# Nanobody variants against AAEL007754-PA

The nanobody covered a surface of AAEL007754-PA, a protein from Aedini mosquitoes, made up of a helical stretch, neighboring loops and parts of the strands. This surface presented a mixture of charged, polar and hydrophobic side chains. All structures and binding effects described here were computed, and none was measured in an experiment.

Target sequence: MPPSIFNFLLPLTLLGHAHLMGIADVSFQRIEQTTGFDILNSSLRITKFNRTSAVLNGTIDILVDLDNDFTFQIKSAYSRLGNNQFNEYPYKIAEQAMCWALNDTFSEHQELFEGTTNFPQVGRDGLCPFPAGHYWFKHFIFKPETMPQMIPEGYWRLTFLIVEKGGRTASLLMYMRISKESYW

Starting nanobody sequence: EVQLVESGGGLVQPGGSLRLSCAASGFPFHLKHMSWVRQAPGKGLEWVADITPDGSITYYVDSVKGRFTISRDNAKKSLYLQMNSLRAEDTAVYYCARTLPFFGGGREFYHRGQGTLVTVSS

Predicted starting complex, target first:
């Protein structure tokens, strides 16, 4: 019997145990672009949605077609207390050529963005390059059911990094808090 | 429906060679990273080799570098592992796998076939 899509998520016993432990809540704190304003220009912002959560809104301009002259990766860092002492964490999306990231990694998760962005969808023929253009996000949030069950509570920084063959880089930092609420 | 079917395993003496094949169907094979993984008797899964969608870049675990070669034929939707200079410690069930390059400091295995047994004994 071939393995299912769920083989890499959790063992059955951990899945049942995690379900009883509580529900992870993801709250975006801030997002900032630090480099690469000649590759892309982000006006993404965090907007308060309710008393305990915030959503991603805004726009991002991709200024050049992103083909395999660029690589893409996501790094993570963790701070238990949120005191700006972030330590690199092993959770990541490994560095890969841009169109391979689109057609392998993004395509497998693109439904998470349904209805919240005008990013192009990756079909069976693939997408290469990611076209230059004006893109928007409206009320994007990670849904609690899509979060890894073993992710630690605390403060997280994701670094979205695009590197051009010629040495230019673009970097976006996304800060978020993960909390798990348990009731007696 | 994603299907991966491995073949080419068998019994071989130390120093011998085998070529493993994997037939893929049910997904756009030419767009996906592919891997070989193995499981020795009584051991967990060990990643062996990766190949990029166009076949231009390959990666290997240190214990097989210089002896094993991963390759692919996108027209035939096939993945291969040429194994040379085989050693007793290469004895394992070998699996063809789709992987996602994320989480845990390594690759996560998304789908794999039923495997093909390679036995290296003198």
């Amino acid at each position: 019997m071939p393995p299912s899509i769920f083989n890499f998520l959790l063992p059955l016993t951990l899945l049942g145990h995690a379900h009883l432990m509580g529900i992870a809540d993801v709250s975006f704190q801030r997002i900032e672009q630090t480099t690469g304003f000649d590759i892309l220009n982000s006006s993404l912002r965090i907007t308060k949605f309710n008393r305990t959560s915030a959503v991603l809104n805004g726009t991002i301009d991709i200024l050049v077609d992103l083909d395999n002259d660029f690589t893409f990766q996501i790094k993570s860092a963790y701070s238990r207390l949120g005191n700006n002492q972030f330590n690199e964490y092993p959770y990541k999306i490994a560095e890969q050529a841009m169109c391979w990231a689109l057609n392998d990694t993004f395509s497998e998760h693109q439904e998470l963005f349904e209805g919240t962005t005008n990013f192009p969808q990756v079909g069976r023929d693939g997408l290469c390059p990611f076209p230059a253009g004006h893109y928007w996000f409206k009320h994007f949030i990670f849904k609690p059911e899509t979060m890894p069950q073993m992710i630690p509570e605390g403060y997280w920084r994701l670094t979205f990094l695009i590197v051009e063959k010629g040495g230019r880089t673009a970097s976006l930092l996304m800060y978020m808090r993960i909390s798990k609420e348990s009731y007696w | 429906e994603v299907q991966l079917v491995e073949s080419g395993g068998g019994l071989v003496q130390p120093g011998g060679s085998l070529r493993l094949s994997c037939a893929a169907s049910g997904f756009p094979f030419h767009l996906k990273h592919m891997s070989w993984v193995r499981q020795a008797p009584g051991k967990g899964l060990e990643w062996v080799a990766d190949i990029t969608p166009d076949g231009s870049i390959t990666y290997y675990v240190d214990s097989v570098k210089g002896r094993f070669t991963i390759s692919r034929d996108n027209a035939k939707k096939s993945l291969y592992l040429q194994m040379n200079s085989l050693r007793a410690e290469d004895t394992a069930v070998y699996y063809c796998a789709r992987t996602l390059p994320f989480f845990g400091g390594g690759r996560e295995f998304y789908h794999r076939g039923q495997g093909t047994l390679v036995t290296v004994s003198s």

Residues were numbered sequentially along each chain, without an antibody numbering scheme, and CDR1, CDR2 and CDR3 denote the binder's three variable loops. The starting design, which could not be placed reliably on the target, served as the first running best.

## Step 1: F103M + F109Y

In the predictions, F103M + F109Y appeared to boost binding. The binder now took up a defined position, with its CDR3 residue M103 against target loop residue K92, while its Y109 made no lasting contact. Flexible methionine can fit along the hydrocarbon part of a lysine, but neither mutation was tested alone, so neither could claim the gain. Both were carried forward.

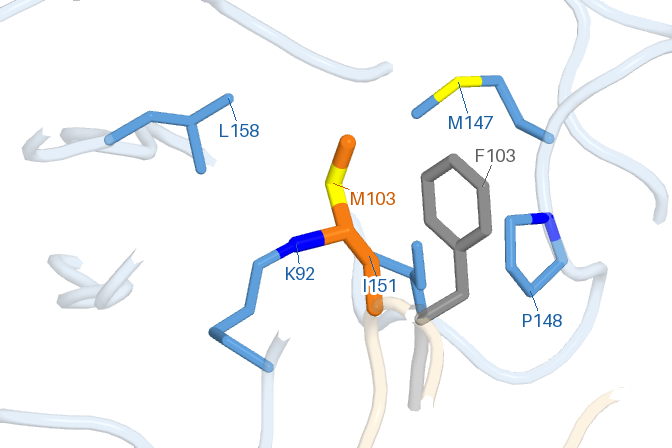
Binder F103M near target K92, P148 and L158, with the superposed old side chain in gray, the new one in orange and target residues in blue. Only one of the repeated predictions is pictured each time, with dashes for its possible hydrogen bonds; the discussion ignores those that don't recur across predictions.

## Step 2: D54I + E108L

The computed effect of D54I + E108L on binding was strongly unfavorable. Binder D54 in CDR2 had rested against target W100, whereas binder E108 in CDR3 had lacked a regular partner. With both acids replaced by hydrophobic residues, no reliable complex emerged. Branched isoleucine may have fitted poorly beside the tryptophan, although its effect was not isolated. The pair was dropped.

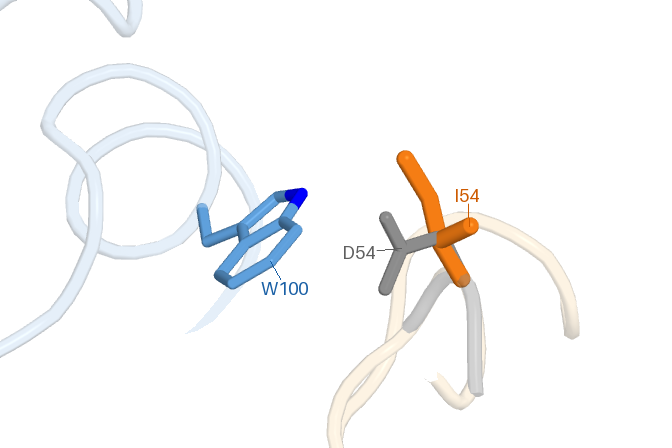
Binder D54I, superposed beside target W100.

## Step 3: F27E + E108N

The predicted affinity of the F27E + E108N variant was far lower than that of the running best. Neither binder F27 in CDR1 nor binder E108 had engaged the target consistently, so contacts did not explain why the variant lost its defined placement. One possibility was that the phenylalanine supported the shape of CDR1. Neither mutation was kept.

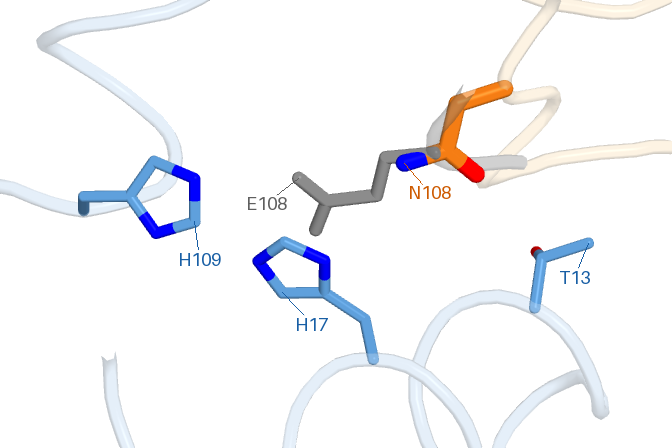
Binder E108N with target T13, H17 and H109.

## Step 4: M103D

The M103D variant was expected to bind much less strongly. Binder M103 had lain against target K92, and with aspartate there the binder could not be positioned with confidence. A nearby lysine was evidently no guarantee that an acid would suit. The site probably called for nonpolar surface, which the short, charged aspartate could not supply, and methionine stayed.

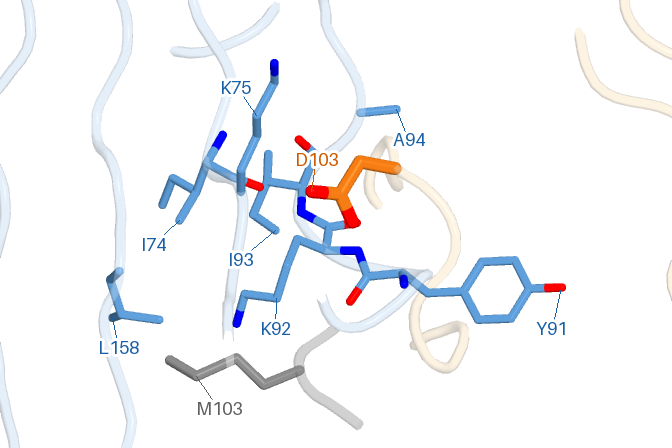
Binder M103D, superposed among target I74, Y91, K92, I93 and L158.

## Step 5: F102I

The F102I change was roughly neutral for modelled binding. Binder F102 in CDR3 had only grazed target Y91 and K92, and isoleucine kept a faint contact with Y91. The aromatic ring thus seemed to offer little that another hydrophobic side chain could not. The running best retained F102.

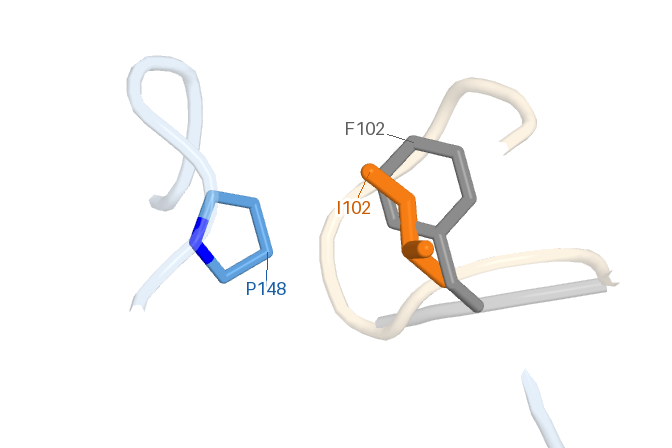
Binder F102I near target P148.

## Step 6: L31V + G105P

By computation, L31V + G105P appeared to compromise binding severely. Binder L31 in CDR1 had leaned on target N103, while binder G105 in CDR3 had no persistent contact. The variant had no dependable position on the target and was set aside. Valine may have been too short to reach the asparagine, or proline may have forbidden a loop shape that glycine allowed.

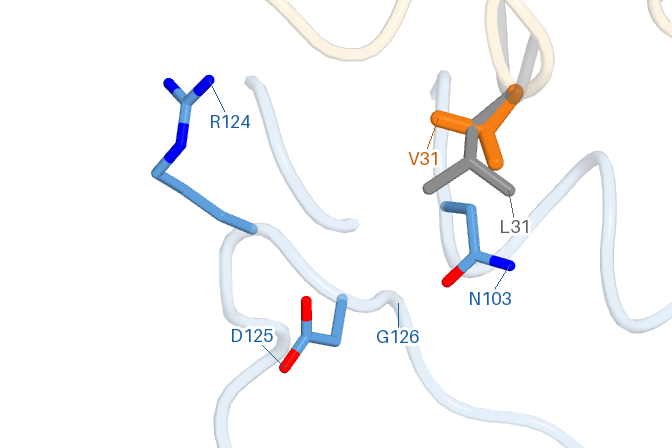
Binder L31V, superposed near target N103, R124, D125 and G126.

## Step 7: G104R + G105E

G104R + G105E had a strongly unfavorable predicted effect on binding. Of these CDR3 glycines, only binder G104 had reached the target, brushing Y91, yet replacing them left no credible complex. Long, charged side chains may have crowded the loop or restricted a turn that relied on glycine's backbone freedom. Both glycines were retained.

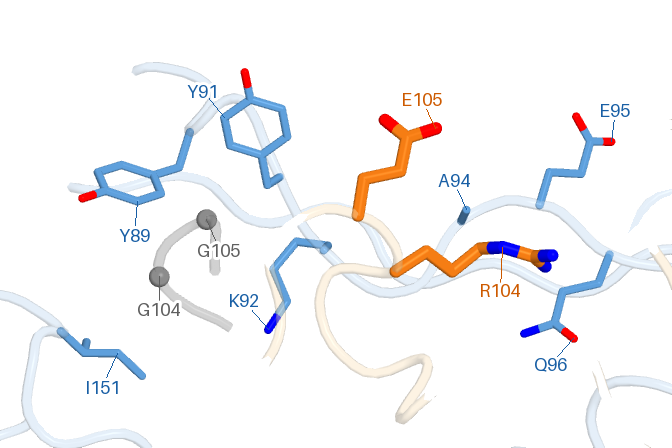
Binder G104R + G105E, superposed near target Y89, Y91, K92 and E95.

## Step 8: Y109L + Y110I

The modelled affinity of the Y109L + Y110I variant was higher than that of the running best. In CDR3, binder Y110 had lain against target E108 and H109 and hydrogen-bonded to the histidine, whereas I110 kept only the contact with target E108. Binder L109 lightly touched target L12, where tyrosine had found no steady partner.

The binder also shifted. Its L100 gained contact with target E108, while its K32 lost a hydrogen bond to target S107 and a salt bridge to target E108. A better fit of aliphatic side chains against the helical surface may have outweighed these polar losses. Both mutations were carried forward, with their separate shares unknown.

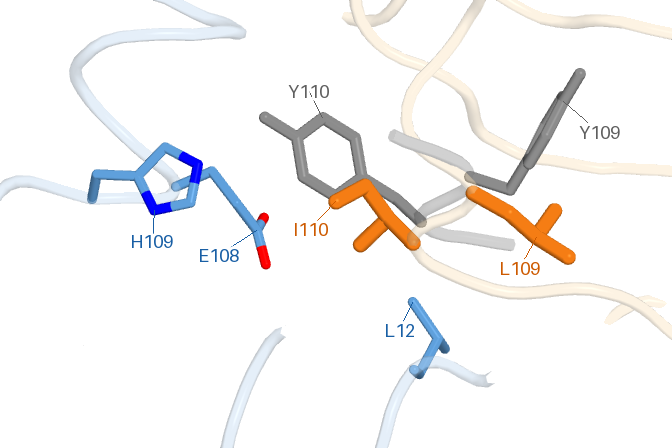
Binder Y109L + Y110I with target L12, E108 and H109.

## Step 9: L31E + K32Y

The L31E + K32Y variant was predicted to bind far less strongly. In CDR1, binder L31 had skimmed target N103, D104 and the R124 to G126 loop. Binder K32 had rested on target D104 and hydrogen-bonded to the backbone of target N103. The variant could not be placed reliably, perhaps because adding an acid and removing a base was costly near target D104 and D125. It was discarded.

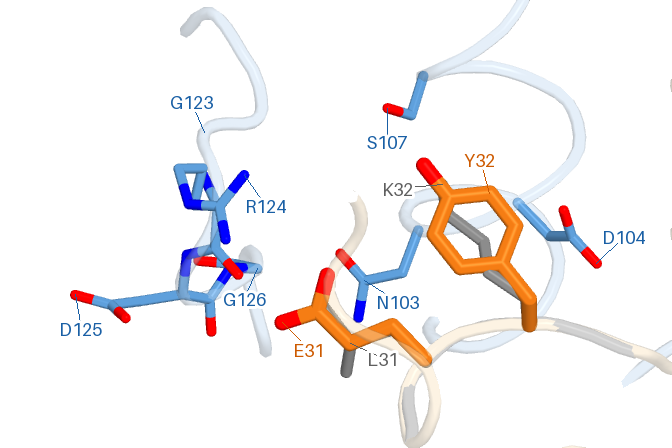
Binder L31E + K32Y, superposed near target N103, D104, R124 and D125.

## Step 10: L100I + I110D

The L100I + I110D change badly hurt computed binding. Binder L100 in CDR3 had sat against target D104, T105 and E108, and binder I110 against that same glutamate. No well-defined complex remained. Aspartate could have been repelled by the glutamate, and isoleucine, which branches nearer the backbone than leucine, could have fitted differently. Neither mutation was adopted.

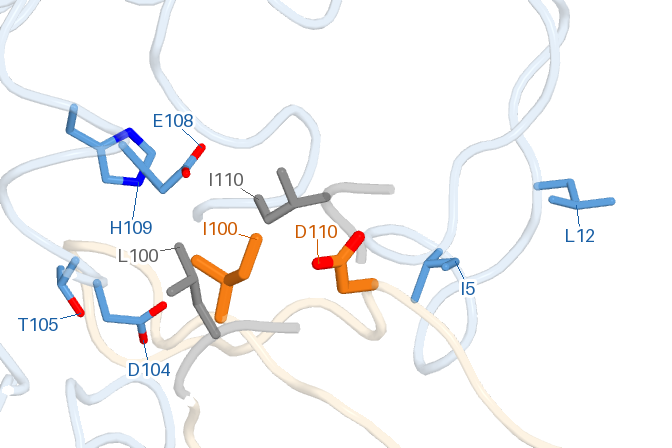
Binder L100I + I110D with target D104, T105, E108 and H109.

## Step 11: T52D + L100G

In the modelling, T52D + L100G appeared to weaken binding greatly. Binder T52 in CDR2 had contacted target W100, and binder L100 had covered target D104, T105 and E108. Glycine removed that covering side chain, while aspartate brought a charge to the tryptophan contact. Either could explain why the binder's placement became uncertain, and the running best stood.

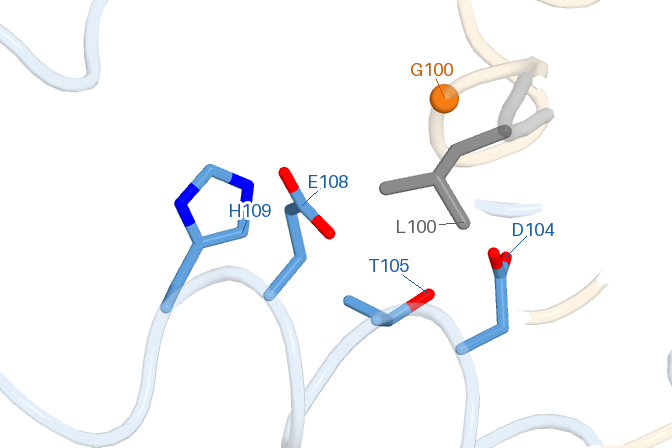
Binder L100G with target D104, T105, E108 and H109.

## Step 12: L100Y

The modelled effect of L100Y on binding was highly unfavorable. Leucine's contacts with target D104, T105 and E108 gave way to a complex with no trustworthy arrangement. This single mutation showed that binder position 100 was sensitive in its own right, probably because the space against the helical surface could not hold a large, rigid ring. Leucine was kept.

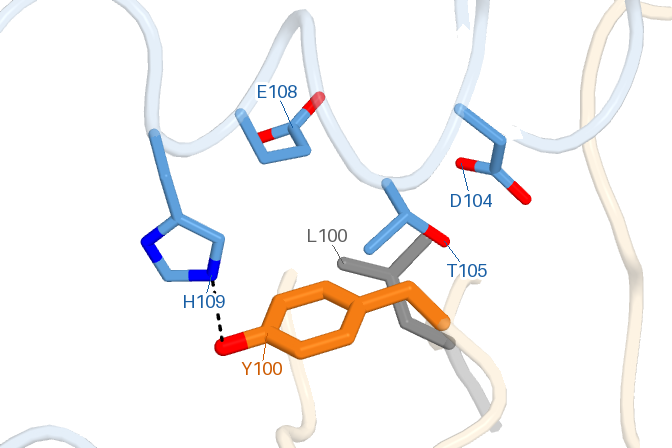
Binder L100Y with target D104, T105, E108 and H109.

## Step 13: H33Y + F102S

The computed affinity of the H33Y + F102S variant exceeded that of the running best. Binder H33 in CDR1 had hydrogen-bonded to target D104 through both backbone and side chain. Y33 kept the backbone bond and lay against target Q96, W100 and D104, a partly aromatic, partly polar patch that plausibly suited tyrosine. Binder F102 had by now rested on target Y91, whereas the small S102 only brushed target K92 and I93.

The binder moved, bringing its M103 against target I74 and I93 and breaking a hydrogen bond from its E108 to target H109. The gain could have come from the tyrosine, from extra room for CDR3 to settle, or from both. The pair was carried forward.

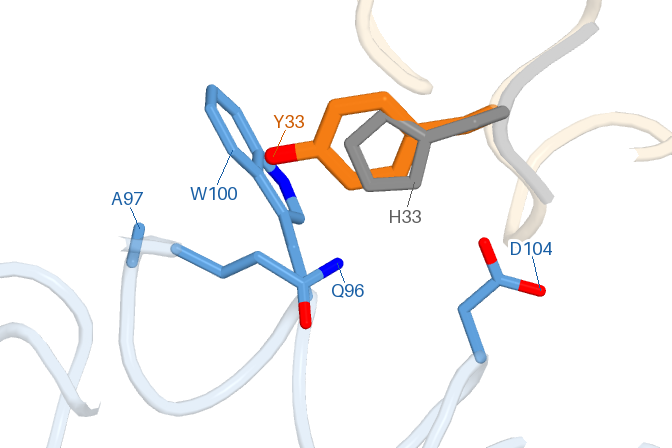
Binder H33Y with target Q96, A97, W100 and D104.

## Step 14: M103F

The M103F variant was expected to bind more strongly. Binder M103 had contacted target I74, Y91, K92 and I93, with a hydrogen bond between its backbone and that of K92. Phenylalanine preserved that bond and those loop contacts, gave up target I74, and reached target S76, P148 and L158. The binder shifted, and its E108 regained the hydrogen bond to target H109.

The broad ring probably filled this largely hydrophobic site more completely, and it was carried forward. Because this restored the starting residue, either F109Y had driven the gain in step 1 or the preference at position 103 depended on the surrounding mutations.

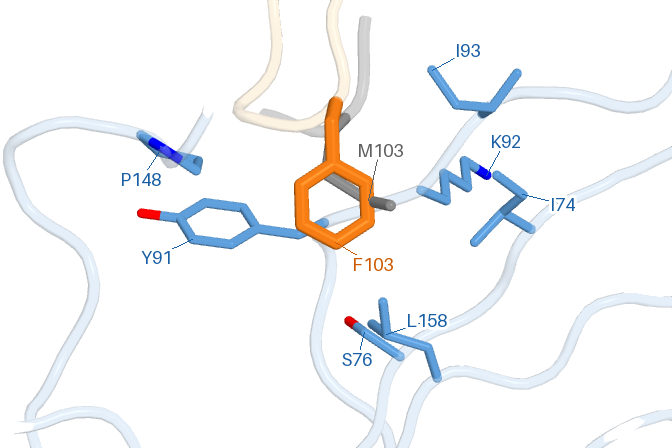
Binder M103F among target I74, S76, Y91, K92, I93, P148 and L158.

## Step 15: D54Y + P101S

The D54Y + P101S change sharply reduced predicted binding. Binder D54 had lain against target W100, and binder P101 in CDR3 had made glancing contact with target I93 and T105. The variant found no convincing position and was dropped. Tyrosine may have been too bulky beside the tryptophan, or losing proline may have loosened the loop that presented binder L100 and F103.

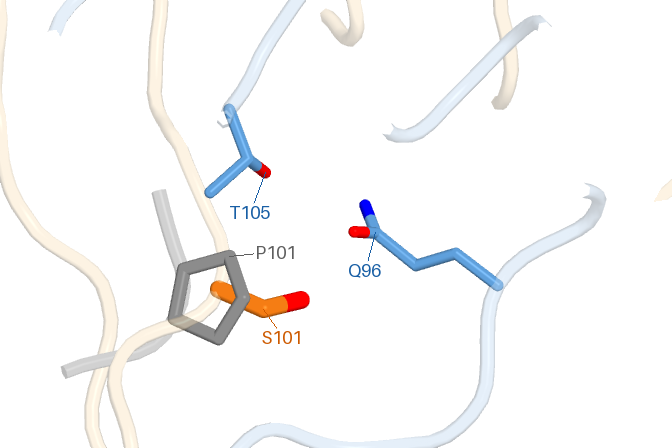
Binder P101S, superposed near target Q96 and T105.

## Step 16: P101Y + F103D

According to the predictions, P101Y + F103D compromised binding severely. It replaced the lightly engaged binder P101 with a large ring and removed the phenylalanine nestled among target Y91, K92, I93, P148 and L158. No reliable complex resulted, and the pair was rejected. The outcome agreed with step 4, where aspartate alone at position 103 had been damaging, although P101Y may also have contributed.

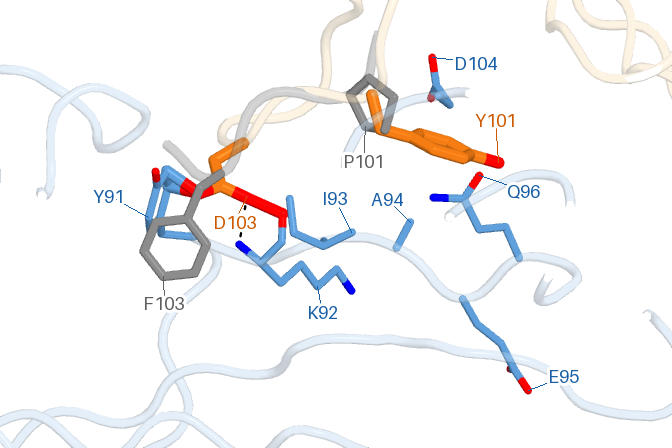
Binder P101Y + F103D with target Y91, K92, I93, Q96 and D104.

## Step 17: T52H + G104F

The computed effect of T52H + G104F on binding was strongly unfavorable. Binder H52 contacted target W100 as threonine had. Binder F104 lay against target Y91, M147, P148 and I151, where glycine had only grazed Y91 and P148. The binder shifted, and its F103 exchanged target P148 for I74.

The contacts alone did not explain so large a loss. The new ring may have displaced binder F103 or strained the loop, or histidine may have fitted less well than threonine. Neither mutation was kept.

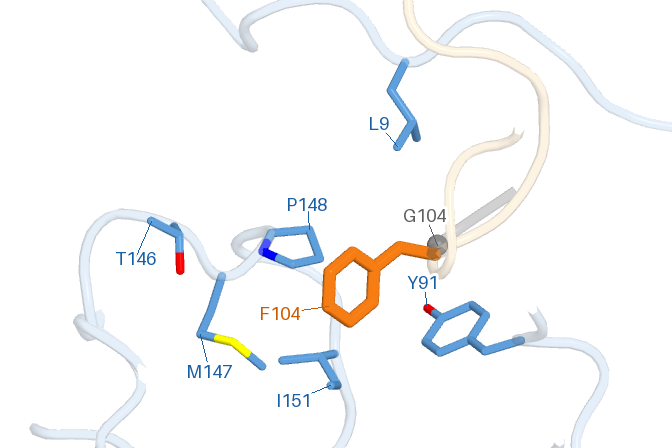
Binder G104F with target Y91, M147, P148 and I151.

## Step 18: L100V

The predicted affinity of the L100V variant was about the same as that of the running best. The shorter valine still met target D104 and T105 but no longer reached target E108. Binder P28 gained contact with target R124, and binder P101 with target T105, while binder K32 traded its packing against target D104 for a hydrogen bond to target S107. These adjustments may have offset the lost reach. Leucine was retained.

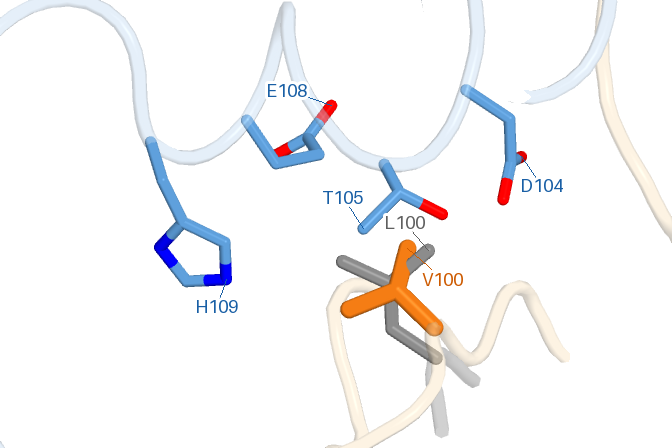
Binder L100V with target D104, T105, E108 and H109.

## The final design: H33Y + F102S + F109L + Y110I

The best design overall was the one reached in step 14. It was predicted to bind far better than the start, and its interface was modelled with confidence.

Final nanobody sequence: EVQLVESGGGLVQPGGSLRLSCAASGFPFHLKYMSWVRQAPGKGLEWVADITPDGSITYYVDSVKGRFTISRDNAKKSLYLQMNSLRAEDTAVYYCARTLPSFGGGRELIHRGQGTLVTVSS

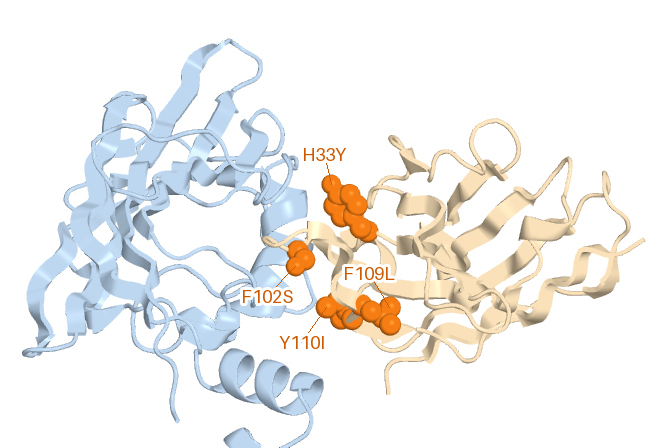
The whole final complex, with the target in pale blue, the binder in pale orange and side chains that differ from the start as orange spheres.

## What the target wanted from a binder

The predictions favored a large hydrophobic side chain at binder position 103, set among target S76, Y91, K92, I93, P148 and L158 and held by a backbone hydrogen bond to K92. Phenylalanine outperformed methionine in the final background. Along the helical surface they favored a modest aliphatic residue, leucine or valine, at binder position 100. Binder I110, introduced together with L109, lay against target E108.

Polar contacts complemented this packing. Binder R98, which was never varied, formed salt bridges with target D104 and E108, binder K32 bonded to the backbone of target N103, and binder E108 bonded to target H109. Binder L31 also rested on target N103, while binder Y33, T52, P53 and D54 gathered around target W100. Tyrosine at position 33 was favored in combination with serine at 102.

The clearest things to avoid were aspartate at binder position 103 and tyrosine at 100, each tested alone. Paired mutations also argued, less directly, against adding acids near the target's acidic residues, replacing binder T52 or D54, and disturbing binder P101, G104 or G105, which probably shaped CDR3. Extra hydrophobic contact did not by itself ensure better predicted binding.